# Nanobody design against an HD domain-containing protein from Pseudomonadota

Target sequence: MAGKRKGLTFDPELLYIAAMFHDYGLTASYGESHLRYEVDGANAARDFLRSHGISEADGQSVWLAIALHTTNGISPHLYPIAALLAEGANMDLVGAGYDDFTAAQRSAVETVYPRPPQFAEGFLQALYDSLKHRPETTQGTGLADVMAYKDPGFRRRDFSNLMRKSRWAVGQ

Starting nanobody, numbered sequentially like the target: QVQLVESGGGLVQVGGSLRLSCVVSGSVYGPQLMGWYRQAPGKRREMVADILGDVIIKYAGSVKGRFTISRDNAKKTSYLQMNNVKPEDTGVYYCRLESMSDYWGQGTQVTVSS

Predicted complex (target, then binder):
Amino acid sequence: MAGKRKGLTFDPELLYIAAMFHDYGLTASYGESHLRYEVDGANAARDFLRSHGISEADGQSVWLAIALHTTNGISPHLYPIAALLAEGANMDLVGAGYDDFTAAQRSAVETVYPRPPQFAEGFLQALYDSLKHRPETTQGTGLADVMAYKDPGFRRRDFSNLMRKSRWAVGQ
Amino acid sequence: QVQLVESGGGLVQVGGSLRLSCVVSGSVYGPQLMGWYRQAPGKRREMVADILGDVIIKYAGSVKGRFTISRDNAKKTSYLQMNNVKPEDTGVYYCRLESMSDYWGQGTQVTVSS
């Protein structure tokens, strides 16, 4: 849908697979993983595509789109699949690009997939529960906000503090 | 609260067919990897089939070509079509939903009789 509106050229099957796998790293199968969940999902998608005879080049394209789909400011500058995946994920969660869809299209989606009451809090809690065993992997991403919101003991990595306390700064 | 309820189990003759259903109730956030697992008496629970959305991910080698997993997203229901069943297919069949949490059904018995 969004790709056609922007006039972009892409392989729709690859984008579809990327979309299906983009949050796969949040599944219970990764409850002991200490990788970023984006990497877990990217690996799973690449392995799936490889097992179905898809080229390594196309597999790597899907891998990178998934790995970076939560990285603001970069994904839009890549290739169409990466840009569209990031845009679609934002629309799904926070309604970015909401006006690119008609009222009828939005209503049809809500008829089939209604939003439960307090959707935001339920989703934030689910994200925390999925990622609380690997909080270090959220540093430098928007998911650190979720960790900090749910865990009073969580501390964001502060680059300026790292610089000020580095061994290069000793004796200043 | 998320609940998974299996149905469709029972007695089936060798070479016959049976269709299992799993209905998901409650709010599920994030990915929805649905699967079917089975456990024969005295054996470990084993994966039978997995589906992510409408994309079939994997079948166990012992059921490939005989069983088909499918999903109806509007009904929040996963299906396992079991064709040409064999005695070794006897066991308790469990529905699983792997999302940001891990959910299991209570299981439904399938007994293949000669």

All structures and effects on binding described here were predicted by a model, and none was measured experimentally.

## Contacts across the three binder loops

Step 1 combined Ile56→Glu in CDR2 with Asp102→Ser in CDR3 and was far less likely to bind, by the model, than the starting design. Ile56 had grazed target Phe48, and Asp102 had rested against target Ala28. The variant could not be placed reliably. A charge beside an aromatic surface may have been costly, although the two changes were not separated.

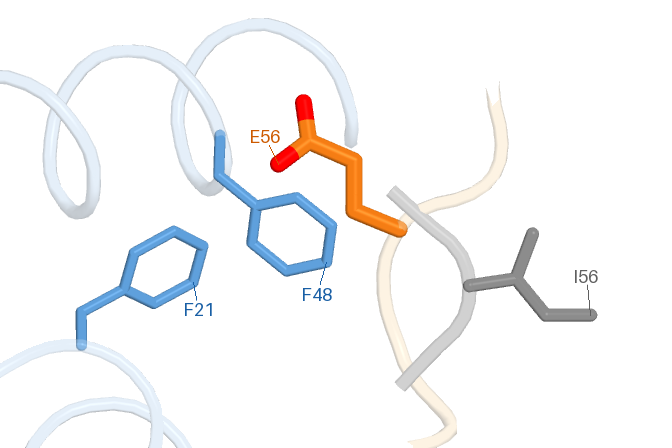
Ile56→Glu near target Phe21 and Phe48, with the old side chain gray, the new one orange and the target blue. In every panel, a dashed line is a polar contact in that particular model; the description keeps to bonds found in a majority of the models.

Step 2 made Ser27→Arg, Tyr29→Leu, Glu98→Lys and Ser101→Ala, and the predicted chance of binding fell steeply, leaving no dependable pose. In the parent, Ser27 met target Pro116, Tyr29 lay across Pro116, Phe119, Gly122, Phe123 and Ala126, and Ser101 brushed Ala28. Binder Glu98 hydrogen-bonded to target Ser29. Losing the broad ring or reversing that charge could each have mattered. The starting design remained the parent.

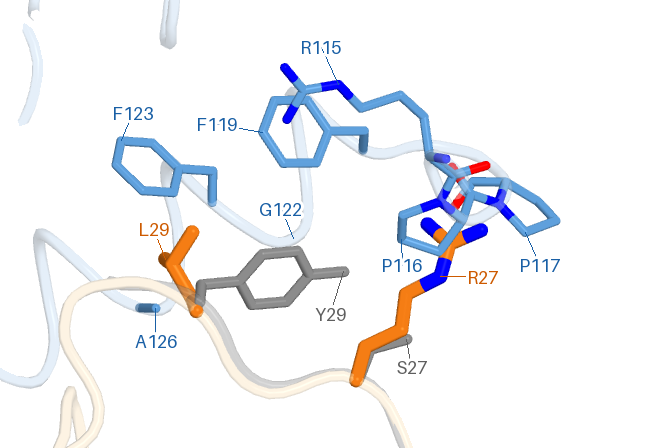
Tyr29→Leu and Ser27→Arg, overlaid on the parent's pose, near target Pro116, Phe119 and Phe123.

Step 3 introduced Leu33→Lys, Asp54→Leu, Glu98→Asp and Ser101→Tyr, giving a design more likely to bind, by the model. Lys33 added a hydrogen bond to the existing contact with target Tyr24, while Leu54 bonded to target Tyr16 through its backbone. The shorter Asp98 kept the bonds to target Ser29 and also engaged the Ala28 backbone. Tyr101 reached target Ala126 and Asp129, hydrogen-bonding to the latter. No single change could be credited, and all four were carried forward.

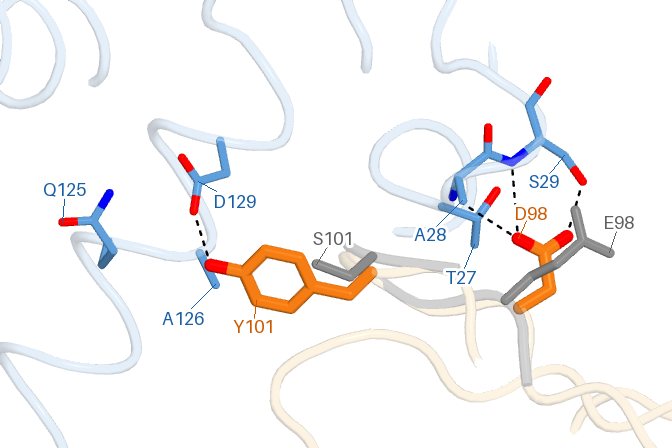
Glu98→Asp and Ser101→Tyr with target Ala28, Ser29, Ala126 and Asp129.

With Ser99→Ile and Tyr101→Leu in step 4, the model judged binding much less likely and found no convincing placement. Ser99 had formed a backbone-to-backbone hydrogen bond with target Ala28, which a branched side chain might have disturbed. Leucine at 101 also lacked a hydroxyl to offer target Asp129. Both changes were discarded.

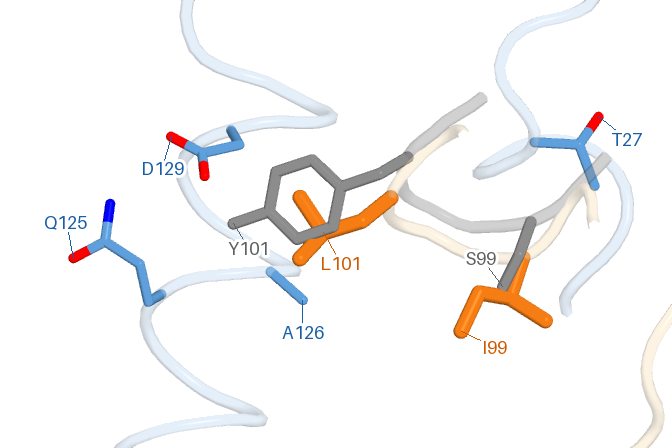
Tyr101→Leu and Ser99→Ile near target Thr27, Ala126 and Asp129.

## CDR1 and its neighbors at the interface

Step 5 comprised Ser27→Tyr, Lys33→Met, Gly53→Asn and Asp98→His and lowered the modelled likelihood of binding. Tyr27 gained contact with target Phe119, Asn53 settled against Met20, and His98 preserved the hydrogen bonds to Ala28 and Ser29. However, Met33 could not keep the bond to target Tyr24. Binder Tyr29, Leu54 and Ile56 also lost interactions with target Pro116, Tyr16 and Ile17, respectively. The larger side chains may have shifted the overall fit, and the parent was retained.

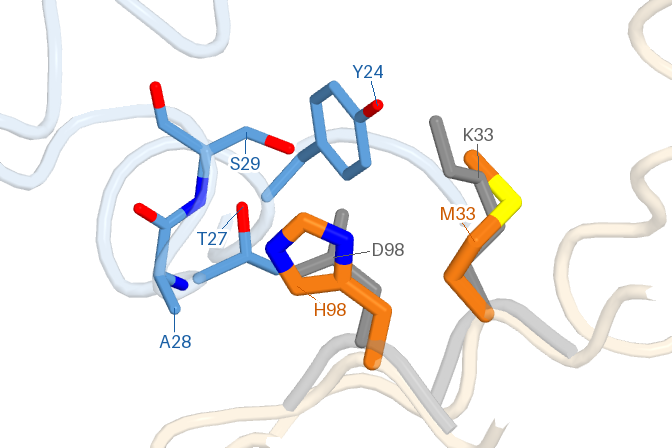
Asp98→His and Lys33→Met with target Tyr24, Thr27, Ala28 and Ser29.

Step 6, Ser27→Gly with Asp102→Gly, was far less likely to bind in the prediction and yielded no trustworthy pose. The changes removed side chains that had touched target Pro116 and Ala28. Glycine also frees the backbone, so looser loops may have contributed. Neither change was kept.

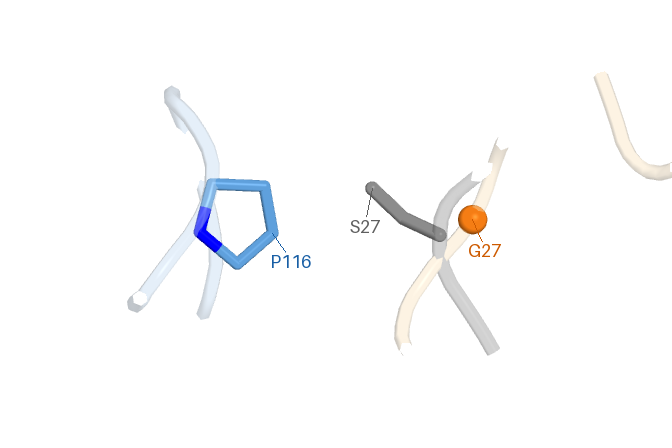
Ser27→Gly, overlaid on the parent's pose, beside target Pro116.

Gly30→Asn, in step 7, left the predicted chance of binding essentially unchanged. Gly30 had skimmed target Asp23 and Phe123, and asparagine made similarly faint contacts with Asp23, Val112, Tyr113 and Pro114. Binder Ser27 lost its contact with target Pro116, and binder Tyr29 its contact with Ala126. The position apparently had room for asparagine without benefiting from it, and the parent stood.

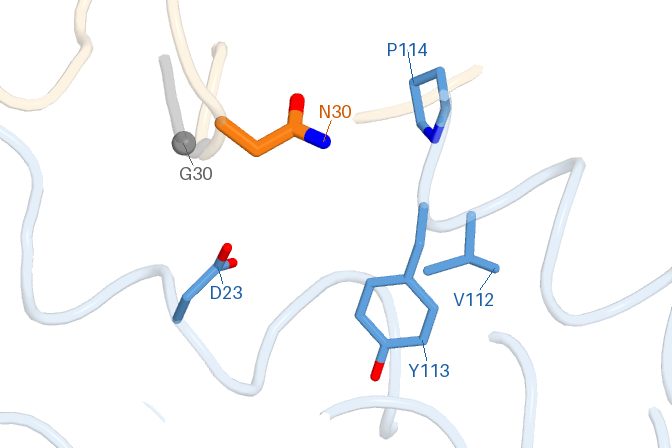
Gly30→Asn near target Asp23, Val112, Tyr113 and Pro114.

Step 8 made Gly30→Ser, Pro31→Thr, Asp98→Ile and Tyr101→Phe. By the model, binding became far less likely, and no reliable complex emerged. Pro31 had sat against target Asp23, Tyr24 and Thr27 and may have stiffened CDR1. The changes at 98 and 101 removed polar groups directed at target Ser29 and Asp129. Any of these losses could have contributed, and the variant was dropped.

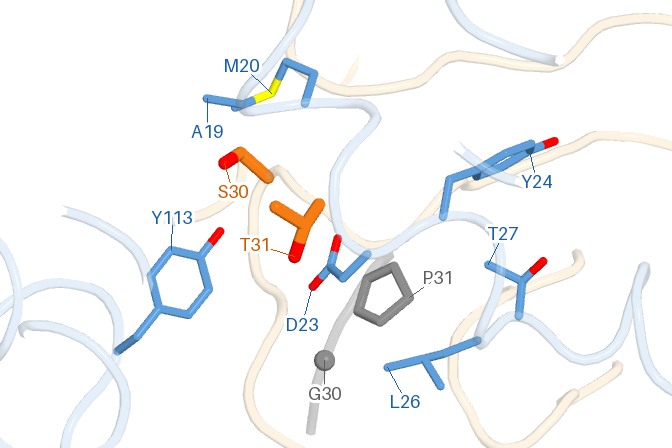
Pro31→Thr and Gly30→Ser, overlaid on the parent's pose, near target Asp23, Tyr24 and Thr27.

Step 9 changed only Lys33→Ile and was more likely to bind, by the model. Isoleucine gave up the hydrogen bond to target Tyr24 but stayed against that residue and added contact with Thr27. Binder Pro31 drew away from Tyr24, and binder Met100 exchanged a backbone hydrogen bond to target Ser130 for close packing. A compact, β-branched hydrophobic side chain seemed to suit this site better than a flexible charged one. This design became the parent.

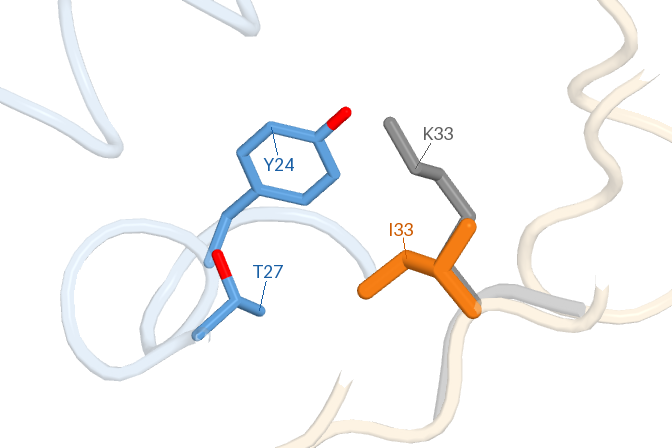
Lys33→Ile with target Tyr24 and Thr27.

## The CDR2 turn and the end of CDR3

Val55→Gly and Asp102→Leu, paired in step 10, sharply reduced the predicted likelihood of binding. Val55 had lain against target Tyr16, which glycine scarcely reached. Leu102 retained only a trace of the contact that aspartate had made with target Ala28. Two separate parts of the interface thus thinned at once, and the parent was kept.

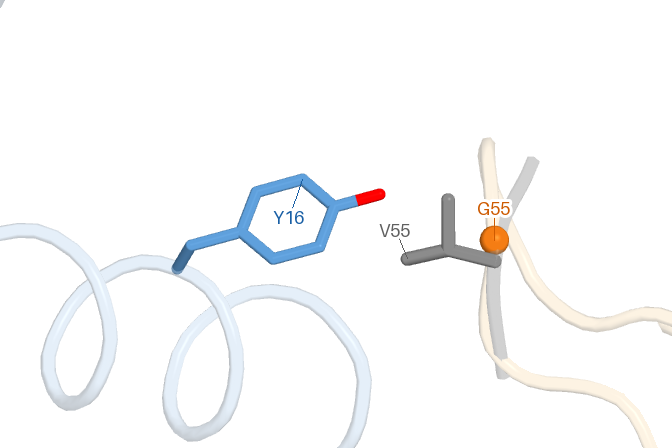
Val55→Gly beside target Tyr16.

Step 11 combined Tyr101→Ser with Asp102→Leu and was less likely to bind than the parent, according to the model. Serine lost both the packing on target Ala126 and Asp129 and the hydrogen bond to Asp129. Both new side chains only brushed target Ala28. The result was consistent with a useful role for tyrosine's reach, although the change at 102 may have shared the cost. Neither was retained.

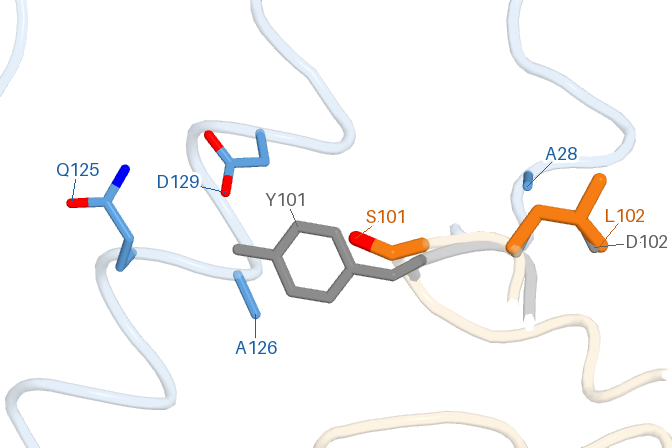
Tyr101→Ser and Asp102→Leu near target Ala28, Ala126 and Asp129.

In step 12, Tyr29→Phe, Ile33→Tyr, Leu54→Tyr and Asp102→Phe together made binding less likely in the model. Phe29 kept most of the tyrosine's contacts but lost target Ala126, and Tyr33 held Tyr24 but lost Thr27. Tyr54 found target Thr111, while Phe102 lay against Ala28 and Ser29. Meanwhile, binder Pro31, Leu52 and Met100 lost contact with target Leu26, Tyr24 and Ser130, respectively. The added rings apparently failed to offset these losses, so the parent stayed in place.

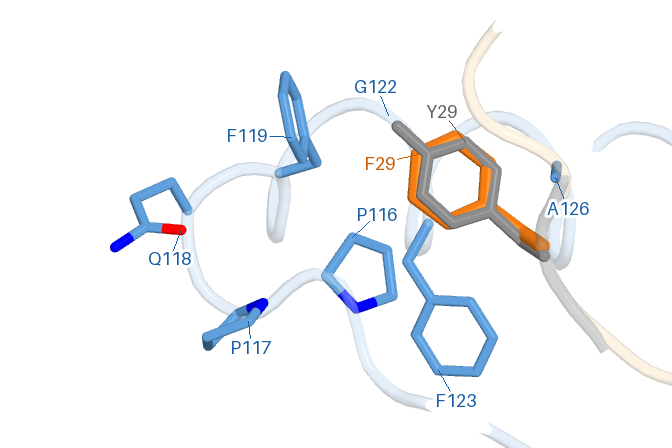
Tyr29→Phe among target Pro116, Phe119, Gly122, Phe123 and Ala126.

Step 13 paired Leu54→Pro with Val55→Gly, and the model rated the design more likely to bind. Leu54 had only marginal contact with target Tyr16 in the parent, whereas Pro54 formed a backbone hydrogen bond to it. Gly55 gave up valine's packing on Tyr16 and just grazed target Phe48. Proline followed by glycine often favors a tight turn, which may explain why Gly55 fared differently here than in step 10. Both changes were carried forward.

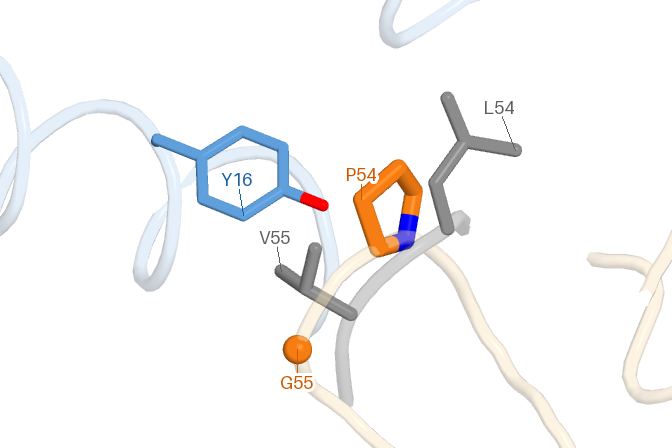
Leu54→Pro and Val55→Gly beside target Tyr16.

## Side chains near the target's Ala28 and Pro116 loops

Asp98→Gly alone, in step 14, was less likely to bind, by the model. The hydrogen bonds to target Ser29 and to the backbone of Ala28 and Ser29 disappeared, leaving a slight touch on Thr27. This suggested that the aspartate helped secure CDR3 to the target loop, and it was retained.

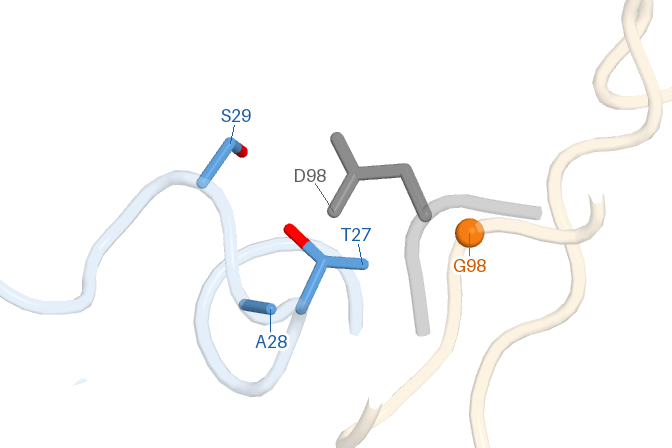
Asp98→Gly near target Thr27, Ala28 and Ser29.

Step 15 made Asp98→Tyr, which left binding far less likely in the model and the pose unresolved. Tyrosine removed the carboxylate that had bonded to target Ala28 and Ser29, and its bulk may also have crowded that loop. That would explain a larger penalty than glycine incurred. The parent was unchanged.

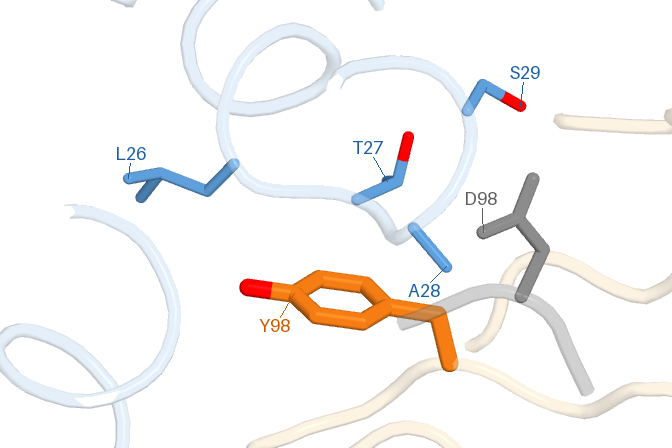
Asp98→Tyr near target Leu26, Thr27, Ala28 and Ser29.

With Val28→Thr in step 16, the predicted likelihood of binding declined. Binder Val28 had no stable target contact, and threonine merely skimmed target Pro116. Binder Pro31 lost contact with target Leu26, and binder Met100 traded its packing on Ser130 for a backbone hydrogen bond. The direct contacts did not explain the decline, though valine may have supported the shape of CDR1. The change was dropped.

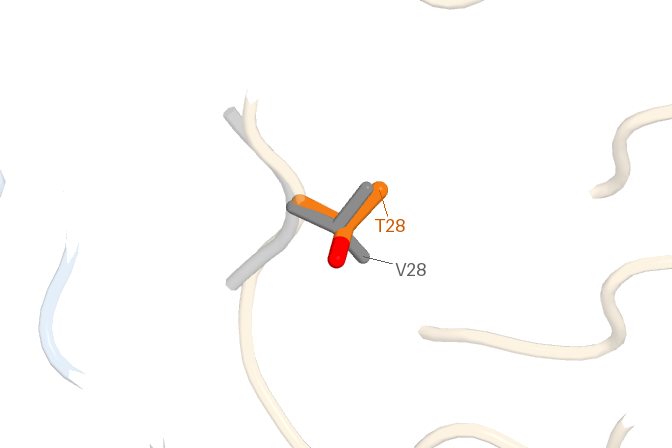
Val28→Thr in the binder, with no target residue close enough to be drawn.

## The interface as a whole

The best design came from step 13. It differed from the start by Leu33→Ile, Asp54→Pro, Val55→Gly, Glu98→Asp and Ser101→Tyr. By the model, it was far more likely to bind than the starting nanobody, and its interface was predicted with confidence.

Final sequence: QVQLVESGGGLVQVGGSLRLSCVVSGSVYGPQIMGWYRQAPGKRREMVADILGPGIIKYAGSVKGRFTISRDNAKKTSYLQMNNVKPEDTGVYYCRLDSMYDYWGQGTQVTVSS

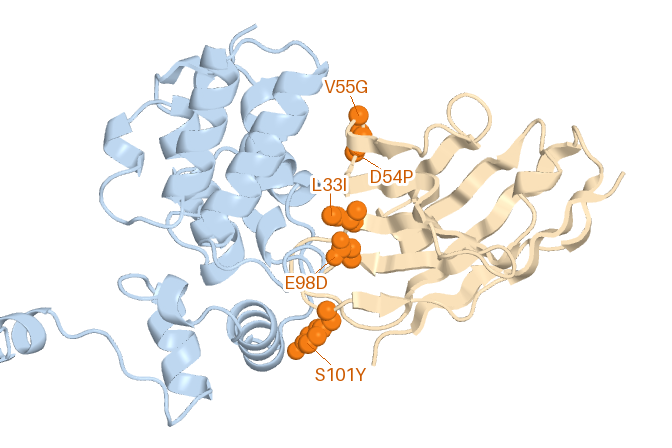
The final complex, with the target pale blue, the binder pale orange and side chains differing from the start shown as orange spheres.

The predictions favored broad, mostly nonpolar coverage of the target's helices. In CDR1, binder Tyr29 supplied a ring across target Pro116, Gly122, Phe123 and Ala126, Pro31 fitted against Asp23, Leu26 and Thr27, and a compact Ile33 met Tyr24 and Thr27. In CDR2, hydrophobic Leu52 and Ile56 together covered target Tyr16, Ile17, Met20, Phe21, Tyr24 and Phe48, with the Pro54–Gly55 pair providing a backbone bond to Tyr16. In CDR3, the long nonpolar Met100 spanned target Leu26, Phe123, Ala126, Leu127 and Ser130.

Beside these surfaces, the model favored well-placed polar groups: a short acidic side chain at binder position 98 for target Ala28 and Ser29, the binder Ser99 backbone for Ala28, and tyrosine at 101 for Asp129. The clearest changes to avoid were glycine or tyrosine at 98, a return to lysine at 33, and threonine at 28. Every variant that replaced binder Tyr29, Pro31, Ile56, Ser99, Tyr101 or Asp102 was also predicted less likely to bind, although each carried other changes, so the case for preserving any one of these residues was less certain.